User: What is the target?

Expert: It is 8-oxo-dGTP diphosphatase, an enzyme that breaks down an oxidized nucleotide.

User: Here are the sequences, with a 64-residue helical minibinder as the starting design.

Target: MTDRIVVVGAALYDDGRLLAARRSAPEELAGRWELPGGKVEPGERGEDALVRELREELGVEAEPLARVPGEFDLGRGYVMRVWRARLLAGEPKPLEDHDELRWLGPGDLWTVDWLPGDIPAIHALTES

Starting binder: SIEALMVKTFEAVLKRYAPGNAELAEKAQRVFKAYRPKVLASDDPGEQRRLIEQMRQEMLAAVQ

Backbone model:
């Protein structure tokens, strides 16, 4: 049986720059970059999970905007759904499983080592 | 711009050859990062285009 685990990923923008977060754990992911986010909890809407995860991981308030169409296979039964989001308040800080954050502007999007599962999502963000 | 061409070339590889293939996407990303400083350091548009085509060929070699 394919019991998929849904993760939300935030394409969080501020002043035209995308926030990327470098994983600090677990060891096999450490040093690689991802969209911040996390698992959707039972009974939780994806947009609400996004807002909750951004508060928990980064200490910020954000507004979910348009969802990027489709789902992105992360492997091991995980799929990611991505929303574009706007920063409303706070300065992002790596409060949980990240050790570096970076705002990526035009021309810098592909200068970090994205996790392989995130690459299709990053590409989708450039197509609209 | 030459940077936009390089990026669009990389993205075309991802779209055509890496759907559902995270390992290939990762290899292509690695090749892109190796070539980006070379392309941007060149002052010669002909050389820049040759480097971008070489980048594309290296990305496609990873399909095997």
């Amino acid at each position: 049986m394919t019991d998929r685990i849904v993760v939300v990923g935030a394409a969080l923008y501020d002043d035209g720059r995308l926030l990327a977060a470098r994983r600090s754990a677990p060891e096999e992911l450490a040093g690689r970059w991802e969209l911040p986010g996390g698992k959707v909890e039972p009974g939780e809407r994806g947009e609400d999970a996004l807002v909750r995860e951004l508060r928990e991981e980064l200490g910020v308030e954000a507004e979910p905007l348009a969802r990027v169409p489709g789902e992105f296979d992360l492997g091991r039964g995980y799929v990611m759904r991505v929303w574009r989001a706007r920063l409303l308040a706070g300065e992002p800080k790596p409060l949980e499983d990240h050790d570096e954050l970076r705002w990526l502007g035009p021309g810098d999007l592909w200068t970090v080592d994205w996790l392989p599962g995130d690459i299709p999502a990053i590409h989708a963000l450039t197509e609209s | 711009s030459i940077e936009a061409l390089m990026v669009k070339t990389f993205e075309a590889v991802l779209k055509r050859y890496a759907p559902g293939n995270a390992e290939l996407a990762e290899k292509a990303q690695r090749v892109f990062k190796a070539y980006r400083p070379k392309v941007l350091a060149s002052d010669d548009p002909g050389e820049q285009r040759r480097l971008i085509e070489q980048m594309r060929q290296e990305m496609l070699a990873a399909v095997q």

Where is the site?

Expert: The binder's first two helices lie against a target loop bearing Trp110 and Asp113, and the following helix, which runs from Pro116 past Ile119 and His123 to Glu127. All structures and binding effects here are computed, not measured.

User: What happens with tyrosine in place of both Phe10 and Lys15 in the binder?

Expert: Predicted affinity falls, and the starting design remains the working design. Phe10 rested against the target's Trp110, while Lys15 lay along its His123 and formed a salt bridge with Glu127. The variant has no reliable pose, so its contacts cannot explain the loss.

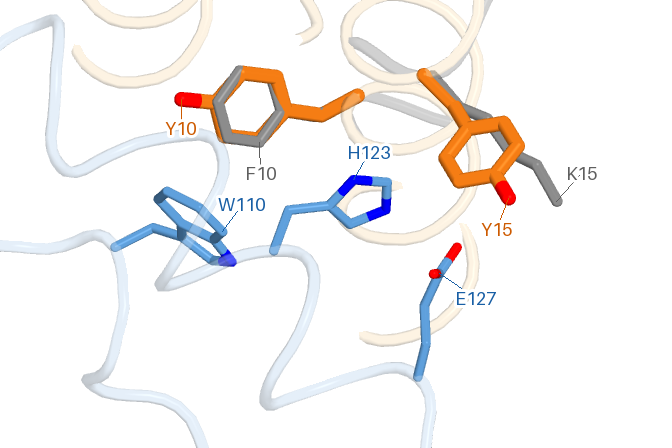
Tyr10 and Tyr15 overlaid on the earlier pose near Trp110, His123 and Glu127, with old side chains gray, new ones orange and target residues blue. Each close-up shows one of several predicted models, with close polar atoms joined by dashes; only those that persist from model to model count as bonds in the text.

User: And tryptophan in place of Glu11, with glutamate in place of Ala22?

Expert: The calculation disfavors the pair. Glu11 hydrogen-bonded to the target's Trp110 and Thr126, and Ala22 touched its Pro116. The larger replacements may crowd the interface, but their placement is uncertain.

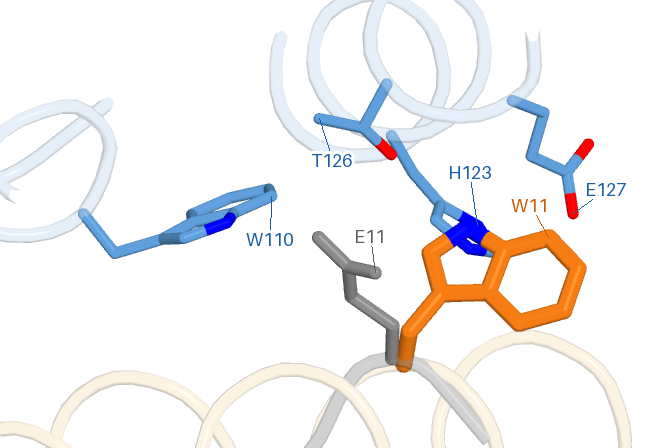
Trp11 overlaid on the earlier pose near Trp110, His123 and Thr126.

User: What about serine in place of Lys15 and histidine in place of Glu26?

Expert: Predicted affinity rises sharply, and both changes enter the working design. Ser15 trades lysine's salt bridge for hydrogen bonds to the target's His123 and Glu127. His26 gives up a salt bridge to the target's Arg32 but lies against Ile119 as well as Pro116. Binder Ala22 now meets Pro120, and binder Gln29 meets Trp110. A closer fit may outweigh the lost charge pairs, though neither change is isolated.

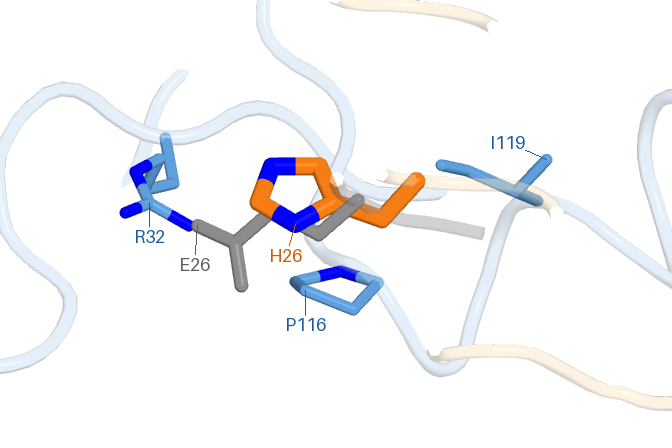
Histidine in place of Glu26, with Arg32, Pro116 and Ile119.

User: How does tyrosine in place of Phe10 fare with histidine in place of Leu14?

Expert: This variant is predicted to bind much more weakly, and no dependable pose emerges. Both original residues touched the target's Trp110, and Leu14 also reached His123. Adding polar groups to that greasy contact may be costly.

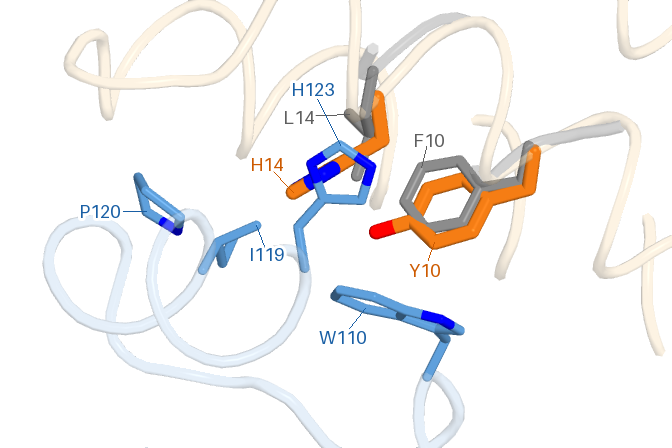
Tyr10 and His14 overlaid on the earlier pose near Trp110, Ile119 and His123.

User: What comes of leucine in place of Lys33 and lysine in place of Ala61?

Expert: Predicted affinity increases greatly, so both are kept. Lys33 only grazed the target loop, whereas Leu33 settles against its Thr111 and Asp113, and binder Arg30 gains a salt bridge to Asp113. Position 61, on the third helix, makes no lasting target contact either way, so leucine's nonpolar packing is the likelier cause.

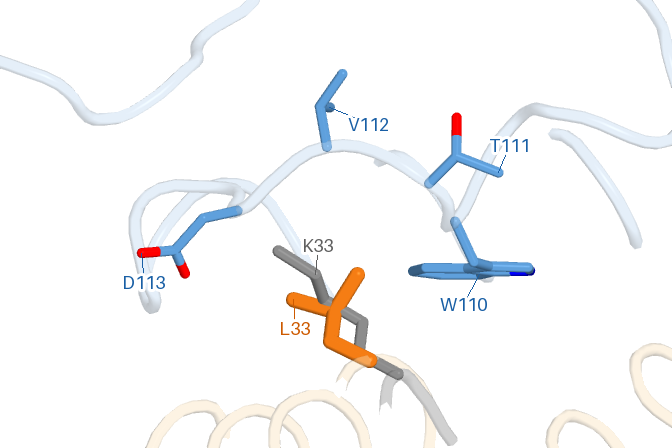
Leucine in place of Lys33, beside the loop from Trp110 to Asp113.

User: And aspartate in place of Glu11, with phenylalanine in place of Leu33?

Expert: Predicted affinity is far lower. The shorter Asp11 hydrogen-bonds to the target's His123 and Thr126 instead of Trp110. Phe33 adds contact with Val112, but binder Gln29 also loses hold of Trp110. Weakened contact with that tryptophan may contribute.

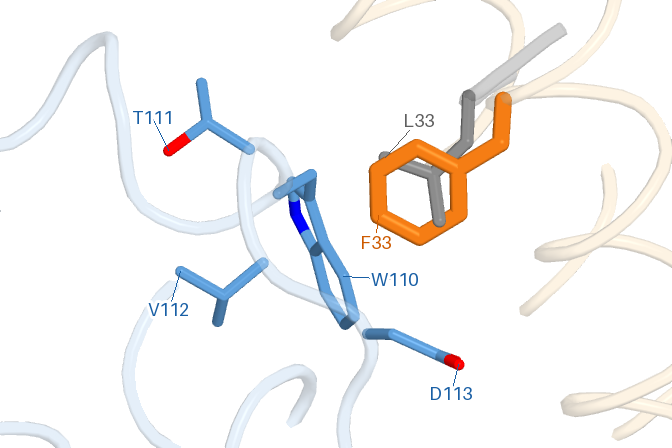
Phenylalanine in place of Leu33, beside the loop from Trp110 to Asp113.

User: What about tyrosine in place of Phe10 and lysine in place of Leu33?

Expert: The calculation strongly disfavors this variant. Tyr10 still touches the target's Trp110, but Lys33 again only skims the loop, and binder Arg30 loses its salt bridge. That fits a preference for leucine at 33, though the tyrosine may share the blame.

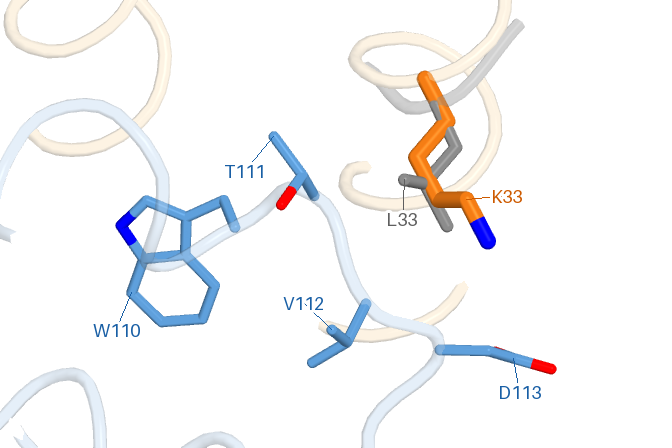
Lysine in place of Leu33, beside the loop from Trp110 to Asp113.

User: How about glycine in place of Glu11 and lysine in place of Arg36?

Expert: Predicted affinity drops steeply, with no trustworthy pose. Glu11 contacted the target's Trp110 and Thr126, while Arg36 paired with its Asp108 and touched Thr111. Glycine removes a side chain and tends to loosen helices, and lysine may not reproduce arginine's contacts.

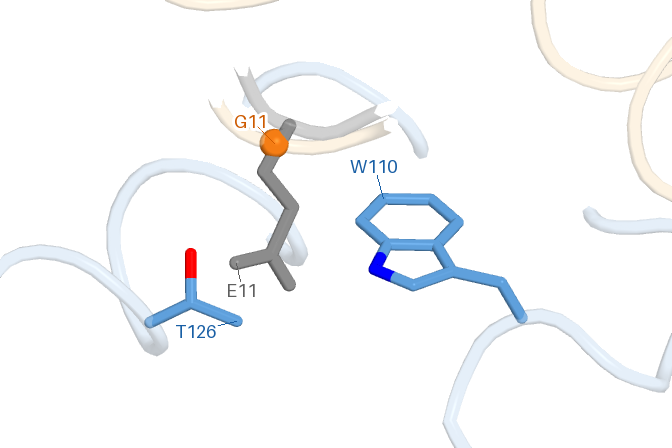
Glycine in place of Glu11, with Trp110 and Thr126.

User: What happens with leucine in place of Glu11 and tyrosine in place of His26?

Expert: Predicted affinity is about the same, and the working design stands. Leu11 still touches the target's Trp110 without the hydrogen bond, which suggests that bond is dispensable. Tyr26 covers Pro116 and Ile119 as histidine did.

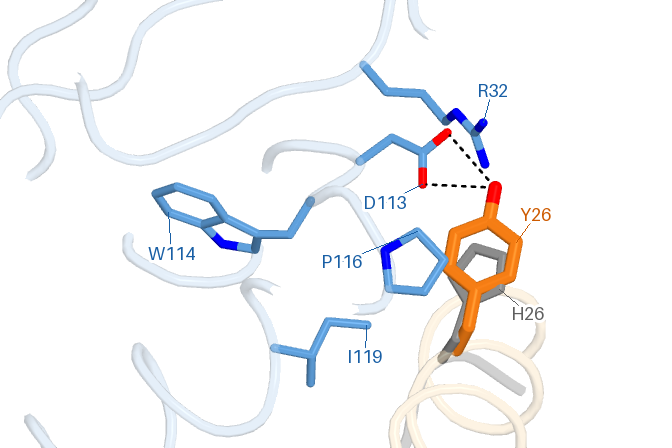
Tyrosine in place of His26, near Pro116 and Ile119.

User: And glutamine in place of Glu11, with serine in place of His26?

Expert: Predicted affinity hardly moves, so neither is adopted. Gln11 keeps the hydrogen bond to the target's Trp110 without a charge. Ser26 retains Pro116 but loses Ile119, so a ring there appears optional.

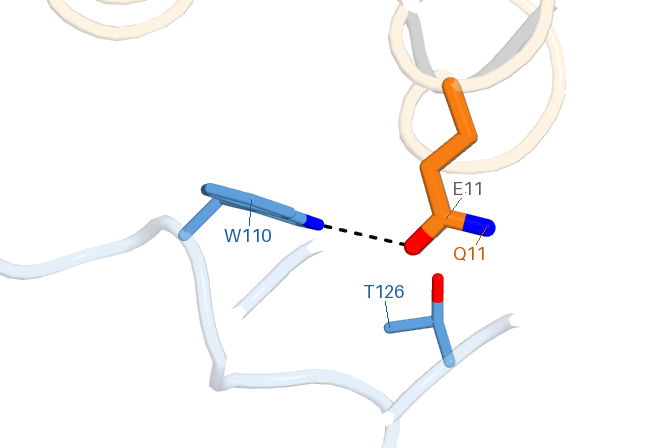
Glutamine in place of Glu11, with Trp110 and Thr126.

User: What about glutamate in place of Ser15 and glutamine in place of Phe32?

Expert: Predicted affinity decreases markedly. Ser15 hydrogen-bonded to the target's His123, whereas Glu15 puts a negative charge near its Glu127. Gln32 swaps aromatic packing against Trp110 for a bond to that residue's backbone. Repulsion and lost packing could both matter.

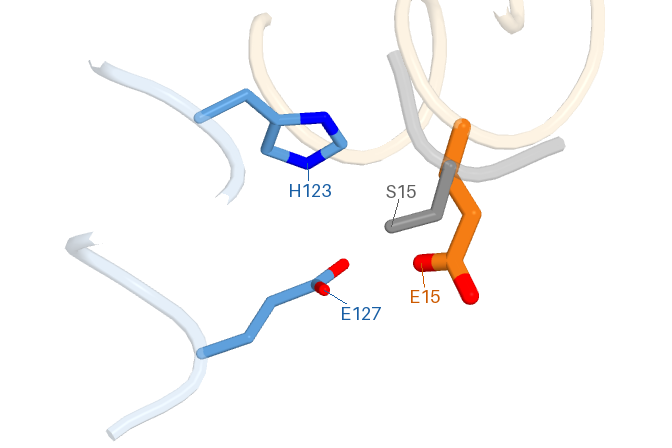
Glutamate in place of Ser15, with His123 and Glu127.

User: How does histidine in place of Gln29 fare with arginine in place of Ala34?

Expert: The pair is predicted to bind more tightly and joins the working design. His29 keeps glutamine's contacts with the target's Trp110 and Ile119, including the hydrogen bond to the Trp110 backbone. It drops a bond to the Val112 backbone but adds packing against Trp114, and binder Arg30 loses its salt bridge. Position 34 has no persistent target contact, so the ring's fit is the more plausible source of the gain.

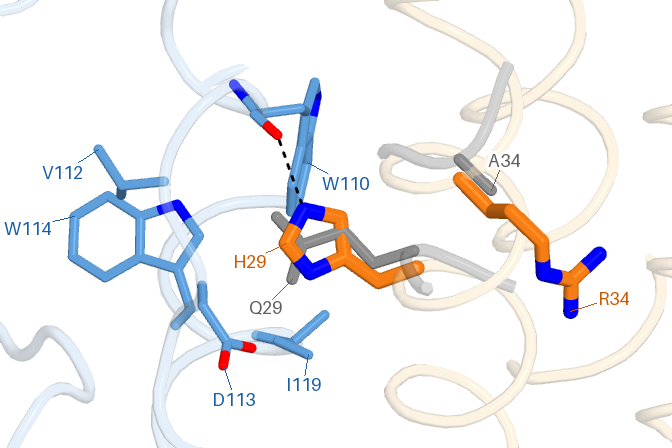
His29 and Arg34 in place of glutamine and alanine, with Trp110, Trp114 and Ile119.

User: And glycine in place of Ser15, with methionine in place of Phe32?

Expert: The variant is heavily disfavored by the calculation. Gly15 cannot make serine's hydrogen bond to the target's His123. Met32 still touches Trp110, but a flexible chain may match the indole less well than a flat ring.

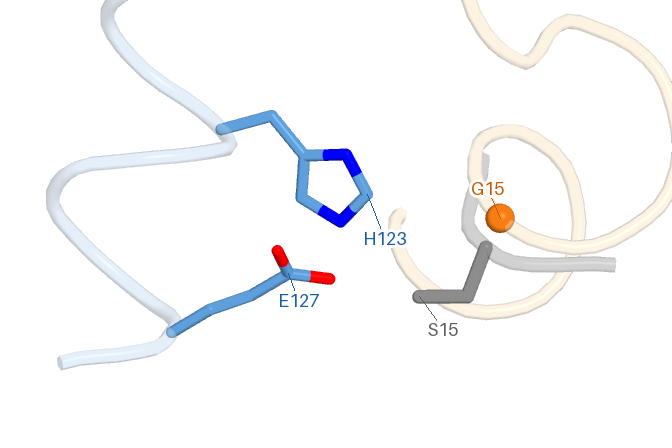
Glycine in place of Ser15, with His123 and Glu127.

User: What comes of phenylalanine in place of Leu14 and leucine in place of Ala22?

Expert: Predicted affinity falls a long way. Phe14 leaves the target's Trp110 for Ile119 and Pro120, while keeping His123. Leu22 spreads beyond Pro120 to Pro116 and Gly117. Despite the added contacts, the bulk may spoil the fit.

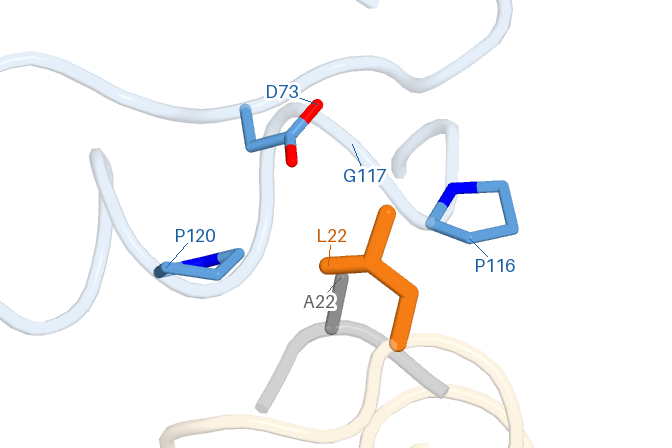
Leucine in place of Ala22, near Pro116, Gly117 and Pro120.

User: What about valine in place of Phe10 and tyrosine in place of His26?

Expert: Predicted affinity is much lower. Val10 still meets the target's Trp110, but with a smaller side chain. Tyr26 keeps histidine's packing and adds a hydrogen bond to the target's Arg32, while binder Ser15 loses its bond to His123. Tyrosine was tolerated at 26 in an earlier round, making valine the stronger suspect.

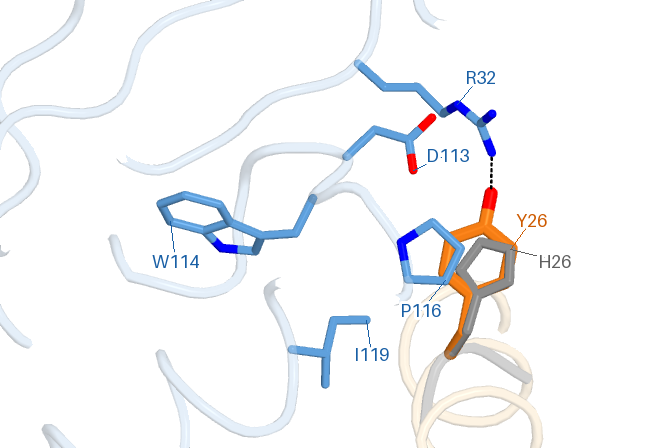
Tyrosine in place of His26, near Arg32, Pro116 and Ile119.

User: And lysine in place of Phe10, with isoleucine in place of Leu14?

Expert: Predicted affinity decreases sharply, and the pose is unresolved. Both original residues lay against the target's Trp110. Lysine would bring a charge to that nonpolar contact, and isoleucine branches closer to the backbone, so either could disrupt it.

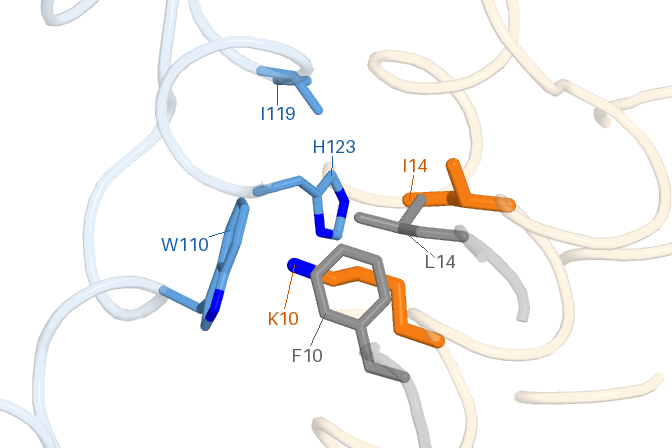
Lys10 and Ile14 overlaid on the earlier pose near Trp110, Ile119 and His123.

User: Which design comes out best?

Expert: The working design carrying Ser15, His26, His29, Leu33, Arg34 and Lys61. It is predicted to bind far more tightly than the start, with a confidently modelled interface.

Its sequence: SIEALMVKTFEAVLSRYAPGNAELAHKAHRVFLRYRPKVLASDDPGEQRRLIEQMRQEMLKAVQ

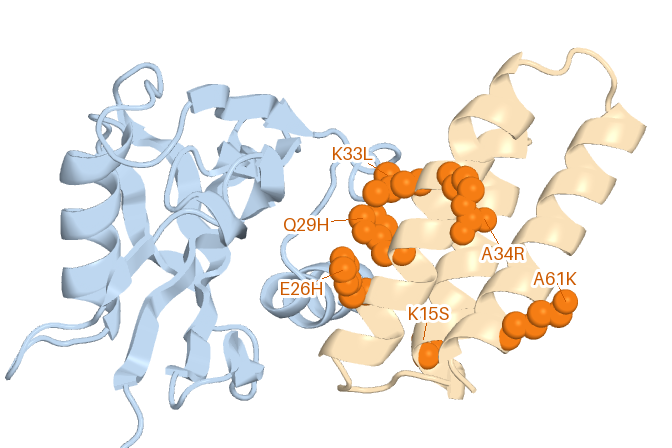
The final complex, with the target pale blue, the binder pale orange and the changed side chains as orange spheres.

User: What does this target want from a binder?

Expert: The predictions favor enclosing the target's Trp110 with nonpolar Phe10, Leu14 and Phe32, plus His29, whose ring both packs and hydrogen-bonds to the backbone. Along the target loop, they favor leucine at 33 and retaining Arg36. Against the target helix, they favor a small polar serine at 15 for His123, and small alanines at 22 and 25 for Pro120 and Ile119.

Binder position 11 accepts glutamate, glutamine or leucine, all mid-sized, and position 26 accepts histidine, tyrosine or serine. The calculations argue against replacing Phe10, Leu14 or Phe32, adding bulk at 22, putting glycine at 11 or 15, or placing a negative charge beside the target's Glu127. Because every round pairs two changes, these preferences for individual positions remain inferences.